Designing a minibinder against a GIY-YIG domain

The target is a GIY-YIG domain-containing protein from Bacillota, possibly just one domain of the full protein.

Target sequence: MKIKFFEKNGVIDEKAIMAGVYQFKIGLVGDEEDNYLLLYIGESYSMIQRCGFHLYNIFQNPTYFGLSHKHLTNDKLQLIVEIYESISFEKEISNEERDKILRDKEREVIIEKQPLSQCSANDDLRENRVEIVGSAIEQLLNKQ

The site is mostly helical. One target helix supplies Glu14 and Ile17, and another runs through Ile48, Gln49, Gly52, Phe53, Leu55, Tyr56 and Phe59. Nearby are Ile3 and Phe5 on a strand and Glu7, Val11 and Ile12 in loops. The binder, 87 residues long, meets this surface with two helices and adjoining loops.

Starting binder: MSRRRVTVTIRGPARVGGEVELRTFRFRFDPLDAESLRAFLRAAQEEGFSAEVIEDALVLSSAAAEGLPADRLRRERDVETLVRVEE

Here is the predicted structure of the unmutated complex.
């Protein structure tokens, strides 16, 4: 599995250090991003640090985002980690207000985009995540 | 008093002035501090490391800062990243 980690113009985008909403997408290497599957939407006070932690966990246990070991070893697949929306806060904002803004924005994006590997209030069966993601990736790999 | 910092050592190919050289780069930073993290990112890119090599350092550093056992990644014979958490 190939990885693009906050990459813009061949370098890592410094804007990812900021707070905001980020996304994980998976698709075929060289394919249009419109064909990529949205796996996960998250928020953080530091997107780059949070997503580095997520990637480490994926490498240790790919079921973390509904992937499997065969996906990690498949060089036809590409995972893209990118900014959805960076958010700047005023210095006077409380931690509680900041966290609320981030969570509210994250929830708005999750509802709109419906990521495949997202744990939401309506997802009672987390073990199904591997089956859902696995089936969707098989469809990508089998496309003509 | 003390923040948990990491020391990252990157050994690998760096492109400077159109030439590729094997370099060893060492940088001490706090992955949970935005200014410190920005300083690392700029220094590593200025050294001439690729986004892929810098990604490895960020992944290991982020996990190590969260207390996970993330201390080494070796991509190829000449590409290695080491992370040590400082007390």
């Amino acid at each position: 599995m190939k990885i693009k980690f906050f990459e813009k113009n061949g370098v890592i985008d410094e804007k990812a250090i900021m707070a905001g909403v980020y996304q994980f997408k998976i698709g075929l290497v060289g394919d249009e991003e419109d064909n990529y599957l949205l796996l996960y939407i998250g928020e953080s006070y530091s997107m780059i640090q949070r997503c580095g932690f997520h990637l480490y966990n994926i490498f240790q246990n790919p079921t973390y985002f509904g992937l499997s070991h065969k996906h990690l070893t498949n060089d036809k697949l590409q995972l893209i980690v990118e900014i959805y929306e960076s958010i700047s806060f005023e210095k006077e904002i409380s931690n509680e207000e900041r966290d609320k803004i981030l969570r509210d924005k994250e929830r708005e994006v999750i509802i709109e985009k419906q990521p495949l590997s997202q744990c939401s209030a309506n997802d009672d069966l987390r073990e199904n995540r591997v089956e859902i993601v696995g089936s969707a990736i098989e469809q990508l790999l089998n496309k003509q | 008093m003390s923040r948990r910092r990491v020391t990252v050592t990157i050994r690998g190919p760096a492109r400077v002035g159109g030439e590729v050289e094997l370099r060893t780069f060492r940088f001490r930073f706090d992955p949970l501090d935005a200014e410190s993290l920005r300083a690392f990112l700029r220094a590593a890119q200025e050294e001439g490391f690729s986004a892929e090599v810098i990604e490895d350092a960020l992944v290991l550093s982020s996990a190590a800062a969260e207390g996970l056992p993330a201390d080494r990644l070796r991509r190829e014979r000449d590409v290695e990243t080491l992370v040590r958490v400082e007390e």

All structures and binding effects here are computed predictions, not experimental measurements. Each round alters the best design so far and is compared with it.

Q: What happens on changing the binder's arginine 38 to tyrosine?

A: The design is predicted to bind far more weakly, so arginine stays. In the first helix, Arg38 lies against the target's Glu14 and Ile17 and forms a salt bridge with Glu14. Tyrosine touches both, with a hydrogen bond replacing the bridge. Binder neighbours Leu37 and Arg42 lose packing, suggesting that the rigid ring unsettles the helix's fit.

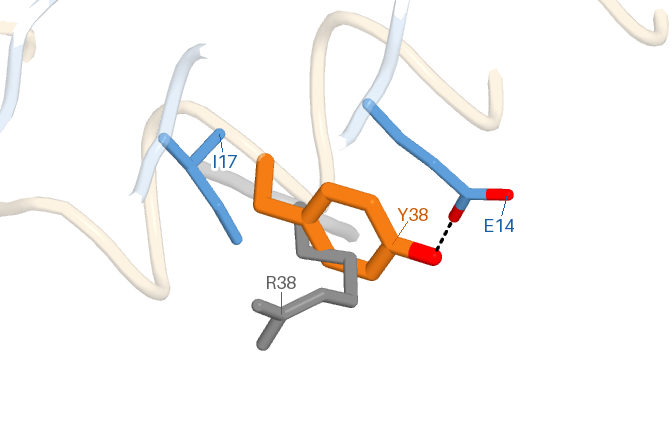
Arginine 38 to tyrosine beside Glu14 and Ile17, with the old side chain gray, the new one orange and target residues blue. These views use one predicted model apiece and draw its polar contacts as dashes; some don't hold up in repeat predictions, and the text doesn't count them.

Q: What about alanine 63 to methionine, in the second helix?

A: It ranks far lower and is dropped. Alanine rests on the target's Tyr56, and methionine reaches Phe53 too. But binder Leu37, Leu58 and Val59 lose contacts while others form, so the longer chain may be shifting a closely seated helix.

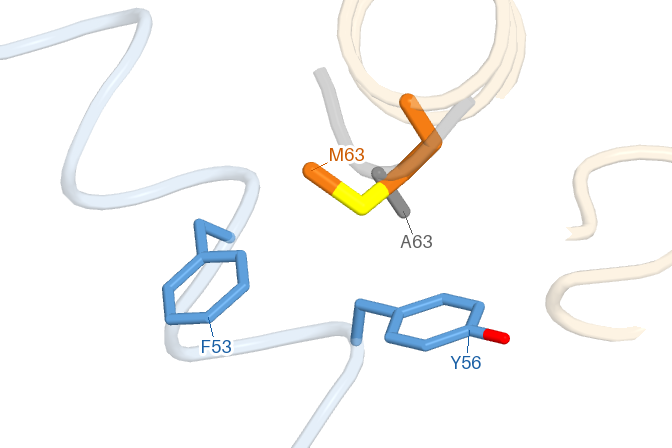
Alanine 63 to methionine, with target Phe53 and Tyr56.

Q: How does glutamate 55 to arginine fare?

A: Predicted binding is tighter, and this becomes the best design so far. From the second helix, glutamate touches the target's Ile3 and Phe5. Arginine keeps both, reaches the target's Leu55 and hydrogen-bonds to the Ile3 backbone. Its long stem and hydrogen-donating tip probably suit a nonpolar patch with an accessible backbone.

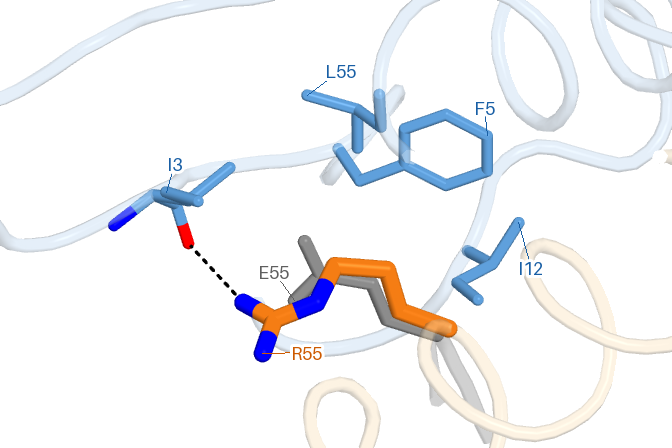
Glutamate 55 to arginine, with target Ile3, Phe5, Ile12 and Leu55.

Q: Next door, what does isoleucine 54 to histidine do?

A: The design falls far down the ranking, and isoleucine is retained. Ile54 sits against the target's Ile12, an oily pairing that a polar ring would plausibly spoil. The variant has no reliably modelled placement, so its contacts are unknown.

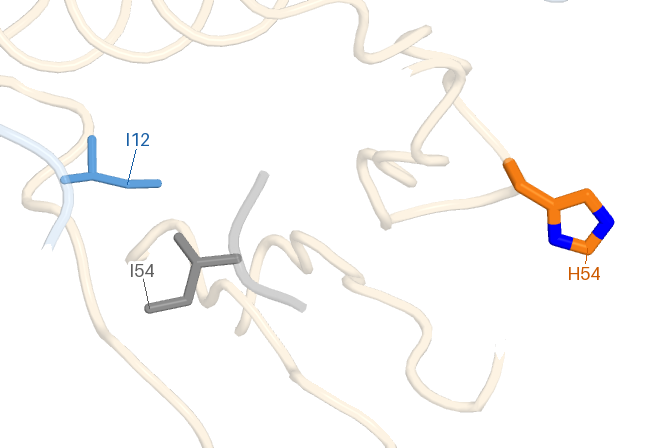
Isoleucine 54 to histidine, overlaid on the earlier design's pose, near target Ile12.

Q: And leucine 37 to threonine, in the first helix?

A: The ranking is about the same, and leucine stays. It spans the target's Ile17 and Ile48, while the shorter threonine reaches only Ile17. Binder Ala34 picks up Ile17 and Leu41 picks up Ile48, which may compensate.

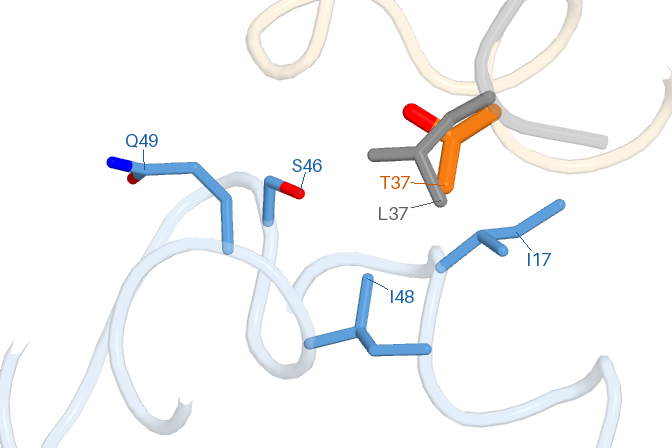
Leucine 37 to threonine, with target Ile17 and Ile48.

Q: What comes of valine 59 to tyrosine?

A: Weaker binding is predicted, so valine remains. This second-helix residue nestles against the target's Leu55, Tyr56 and Phe59. Tyrosine adds Gly52, but binder Ser62 loses its packing on Gln49, hinting that the ring crowds the helices.

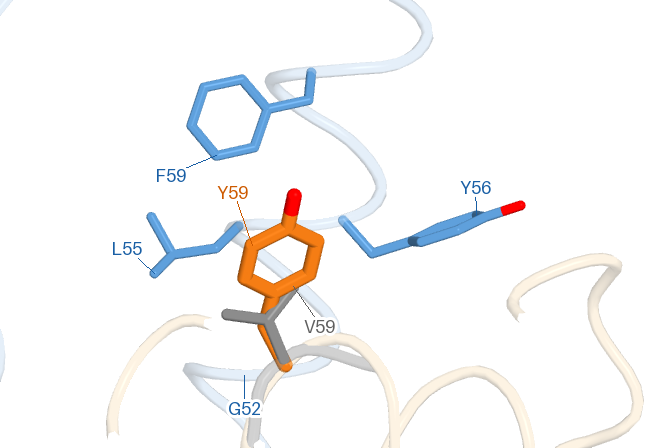
Valine 59 to tyrosine, with target Gly52, Leu55, Tyr56 and Phe59.

Q: What follows from glutamine 45 to arginine together with arginine 77 to proline?

A: The pair ranks higher, and both changes join Arg55 in the best design so far. In the first helix, Gln45 by now only grazes the target's Val11 and Ile12, whereas arginine settles against Val11. Loop position 77 makes no lasting target contact either way, though proline could stiffen the loop. Binder Arg75 gains the target's Phe59, while Pro69 loses a backbone hydrogen bond to Tyr56. Neither change can be credited alone.

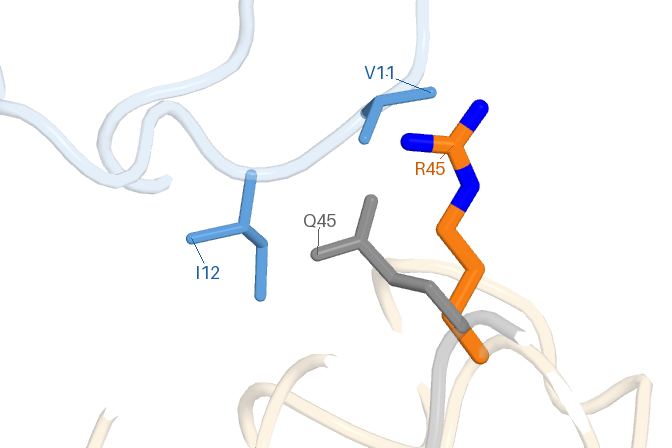
Glutamine 45 to arginine, with target Val11 and Ile12.

Q: What is the effect of leucine 58 to phenylalanine?

A: It is predicted to bind more weakly and is set aside. Leucine, in the second helix, contacts the target's Ile48, and phenylalanine adds Phe5 and Gln49. However, binder Ser62 loses its hydrogen bond to the Gln49 backbone, and Leu41 and Leu60 lose packing. The ring may be too bulky here.

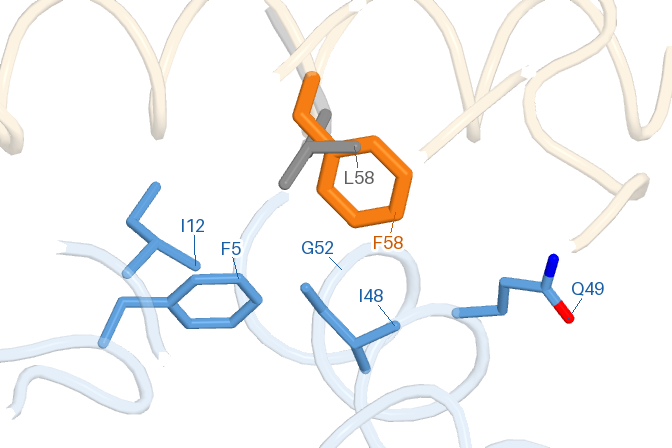
Leucine 58 to phenylalanine, with target Phe5, Ile48 and Gln49.

Q: How about leucine 68 to threonine, in the loop after the second helix?

A: Predicted binding hardly moves, and leucine is kept. Leucine covers the target's Phe53 and Tyr56, threonine only Tyr56. Reaching Phe53 from here appears dispensable.

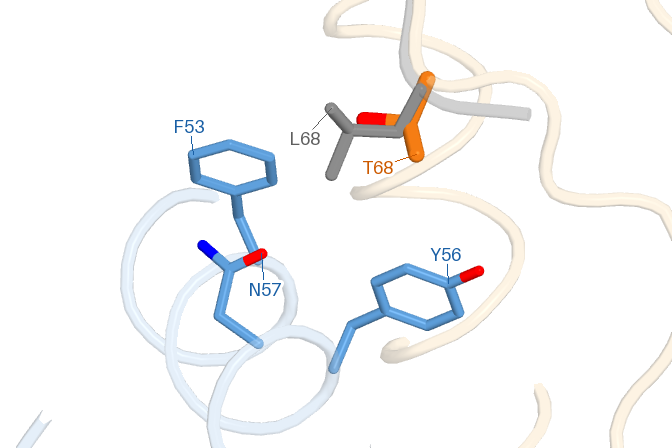
Leucine 68 to threonine, with target Phe53 and Tyr56.

Q: What if arginine 38 to lysine is paired with glutamate 66 to aspartate?

A: The design ranks about level, and neither is adopted. Lysine keeps the target's Ile17 but loses Glu14, salt bridge included. Aspartate, in the second helix, keeps Phe53 but loses the hydrogen bond to Gln49. Neither polar link seems essential, so tyrosine's earlier cost at 38 more likely reflects its shape.

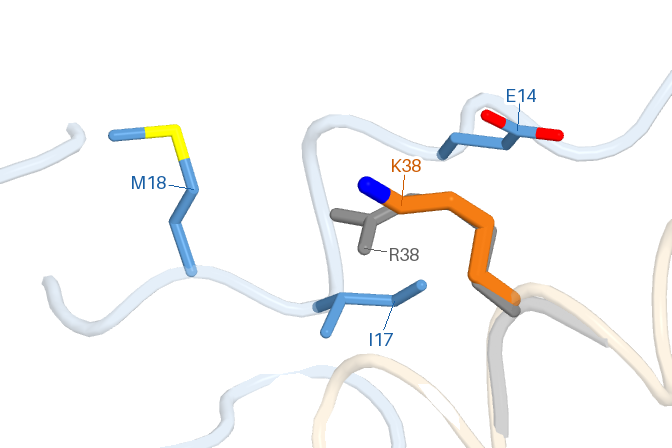
Arginine 38 to lysine, with target Glu14 and Ile17.

Q: How do alanine 51 to serine and serine 62 to alanine fare together?

A: There is little predicted difference, so both second-helix positions stay as they were. Ser51 turns packing on the target's Glu7 into a hydrogen bond, though binder Glu52 now lies near that like charge. Ala62 gives up the bond to the Gln49 backbone, still touches Gln49 and Gly52, and adds Phe53. Gains and losses may cancel.

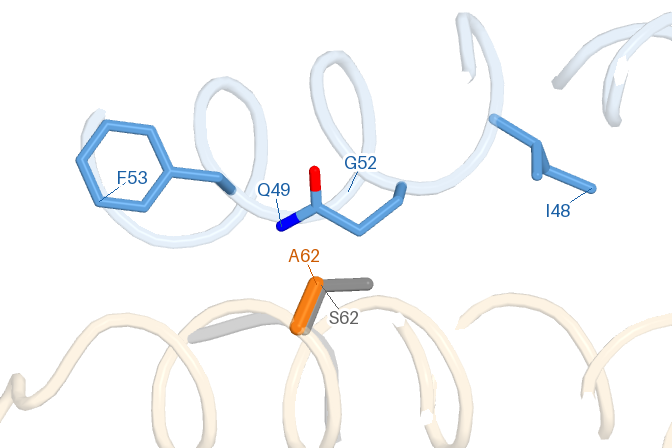
Serine 62 to alanine, with target Gln49, Gly52 and Phe53.

Q: What does proline 69 to isoleucine do in the loop?

A: Modelled binding is much weaker, and proline stays. Proline only brushes the target's Tyr56. Isoleucine leans on it, but binder Ala70 loses Tyr56 and Arg75 loses Phe59. Proline's constrained backbone probably holds the loop in a useful shape.

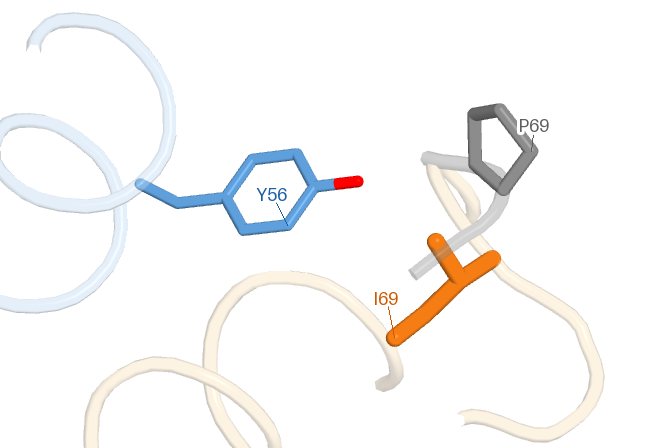
Proline 69 to isoleucine, with target Tyr56.

Q: And leucine 68 to methionine?

A: It ranks much the same and is not carried forward. Methionine, similarly sized and nonpolar, covers the target's Phe53 and Tyr56 as leucine does. As with threonine, binder Leu60 slips off Tyr56 at no evident cost.

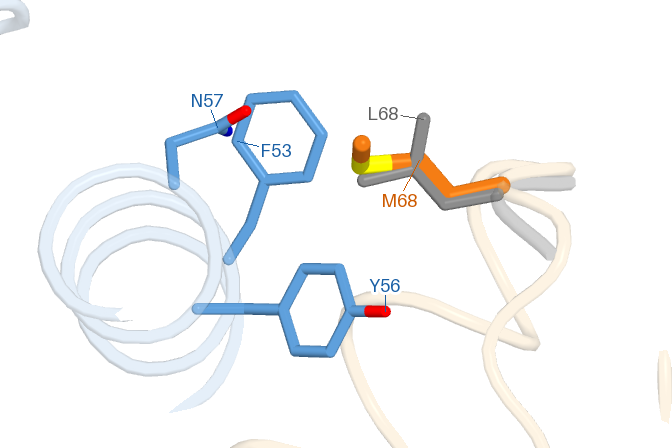
Leucine 68 to methionine, with target Phe53 and Tyr56.

Q: What results from glutamate 66 to tryptophan with leucine 73 to glutamine?

A: This design ranks lower and is discarded. Tryptophan lies against the target's Gln49 and Phe53 without glutamate's hydrogen bond, which aspartate also lacked. In the loop, glutamine scarcely reaches the target's Phe59, where leucine rested. Added bulk or lost nonpolar contact could be responsible, and the round cannot separate them.

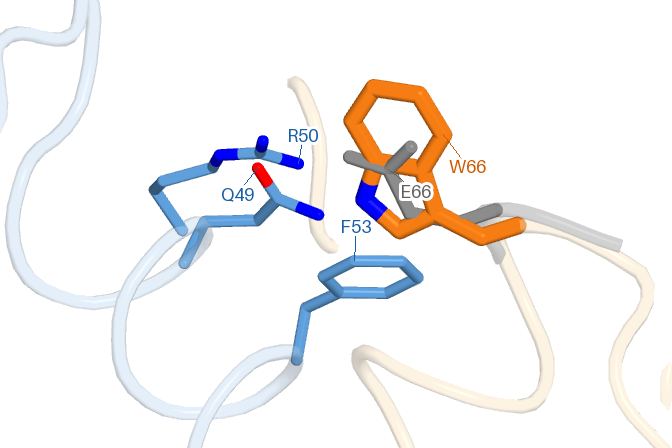
Glutamate 66 to tryptophan, with target Gln49 and Phe53.

Q: What happens with leucine 58 to lysine?

A: Far weaker binding is predicted, so leucine remains. No dependable pose emerges, but a charge replacing leucine against the target's oily Ile48 would probably be costly. Taken with phenylalanine, this suggests that both size and nonpolar character matter.

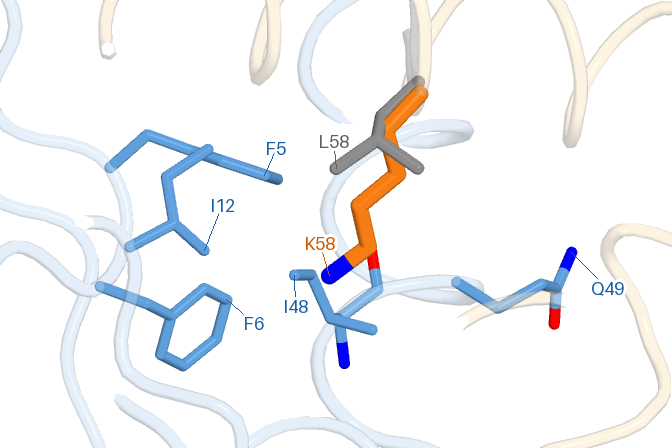
Leucine 58 to lysine, overlaid on the earlier design's pose, near target Phe5, Ile12 and Ile48.

Q: What about leucine 32 to histidine plus valine 59 to glutamate?

A: The ranking is essentially unchanged, and neither is kept. In its loop, histidine preserves leucine's contact with the target's Gln49 and adds a hydrogen bond. Glutamate holds Leu55 and Tyr56 but loses Phe59. Position 59 may tolerate charge better than bulk, unless histidine masks a cost.

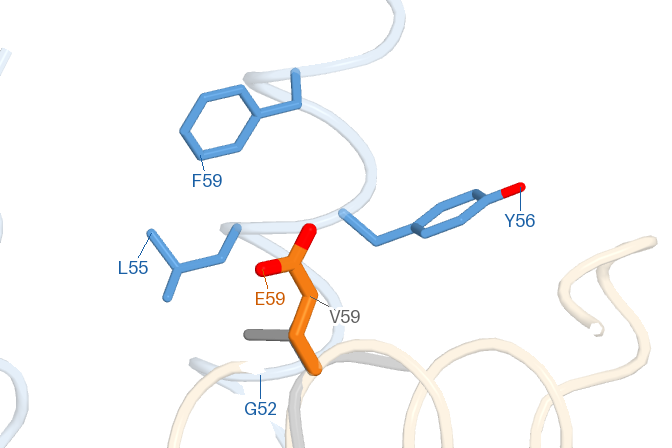
Valine 59 to glutamate, with target Leu55, Tyr56 and Phe59.

Q: How does leucine 37 to methionine fare alongside alanine 63 to leucine?

A: The pair is predicted to bind more weakly and is dropped. Met37 keeps the target's Ile17 but loses Ile48. Leu63 adds Phe53, while binder Leu60 and Leu68 leave Tyr56 and Val59 leaves Phe59. Earlier single changes make crowding at 63 the likelier cause, though this round does not isolate it.

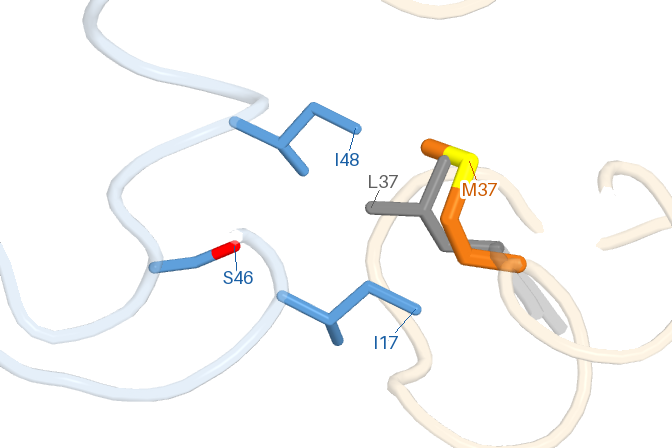
Leucine 37 to methionine, with target Ile17 and Ile48.

Q: What comes of leucine 32 to glutamine with arginine 42 to lysine?

A: Predicted binding is about equal, and neither is adopted. Glutamine touches the target's Gln49 as leucine did. In the first helix, lysine loses arginine's salt bridge to Glu14 and finds no stable partner. Binder Arg38 remains and may suffice.

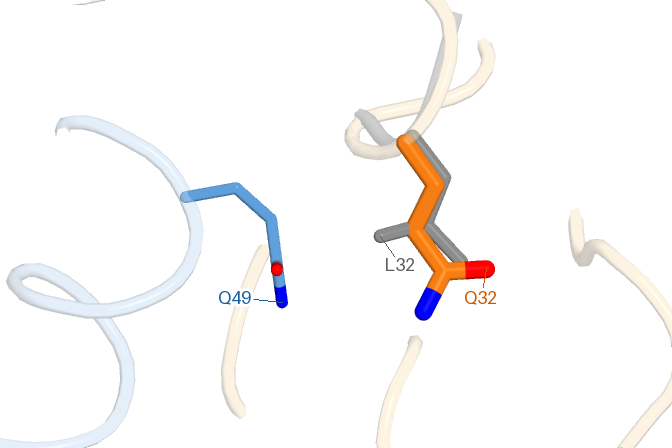
Leucine 32 to glutamine, with target Gln49.

The best design overall carries glutamate 55 to arginine, glutamine 45 to arginine and arginine 77 to proline. It ranks far higher than the start, and its interface is predicted with confidence.

Final binder: MSRRRVTVTIRGPARVGGEVELRTFRFRFDPLDAESLRAFLRAAREEGFSAEVIRDALVLSSAAAEGLPADRLRREPDVETLVRVEE

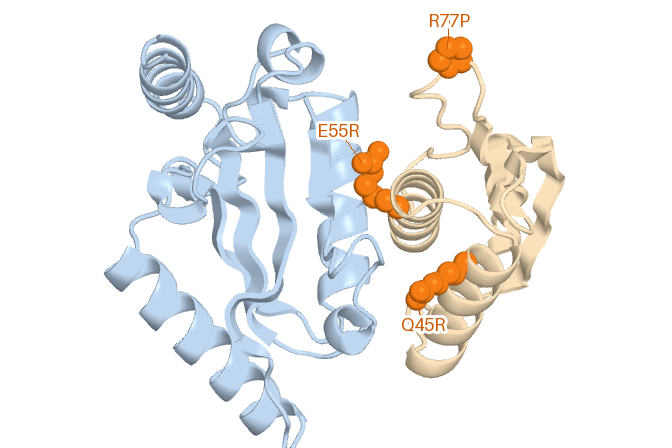
The final complex, with the target pale blue, the binder pale orange and side chains that differ from the start as orange spheres.

The predictions favor medium-sized nonpolar side chains at binder positions 54 and 58, isoleucine against the target's Ile12 and leucine against Ile48. They favor arginine at 55, across the target's Ile3, Phe5 and Leu55, and, as a pair, Arg45 against Val11 with Pro77. Around the target's Tyr56, they prefer compact Val59, small Ala63 and a loop containing Pro69.

Binder positions 32, 37, 51, 62 and 68 look more forgiving, and either salt bridge to the target's Glu14 appears expendable while the other arginine remains. The modelled outcomes argue against histidine at 54, lysine at 58, aromatic rings at 38, 58 or 59, longer chains at 63 and isoleucine at 69. Larger side chains often touch more of this target yet rank lower, apparently because they disturb their neighbours' fit.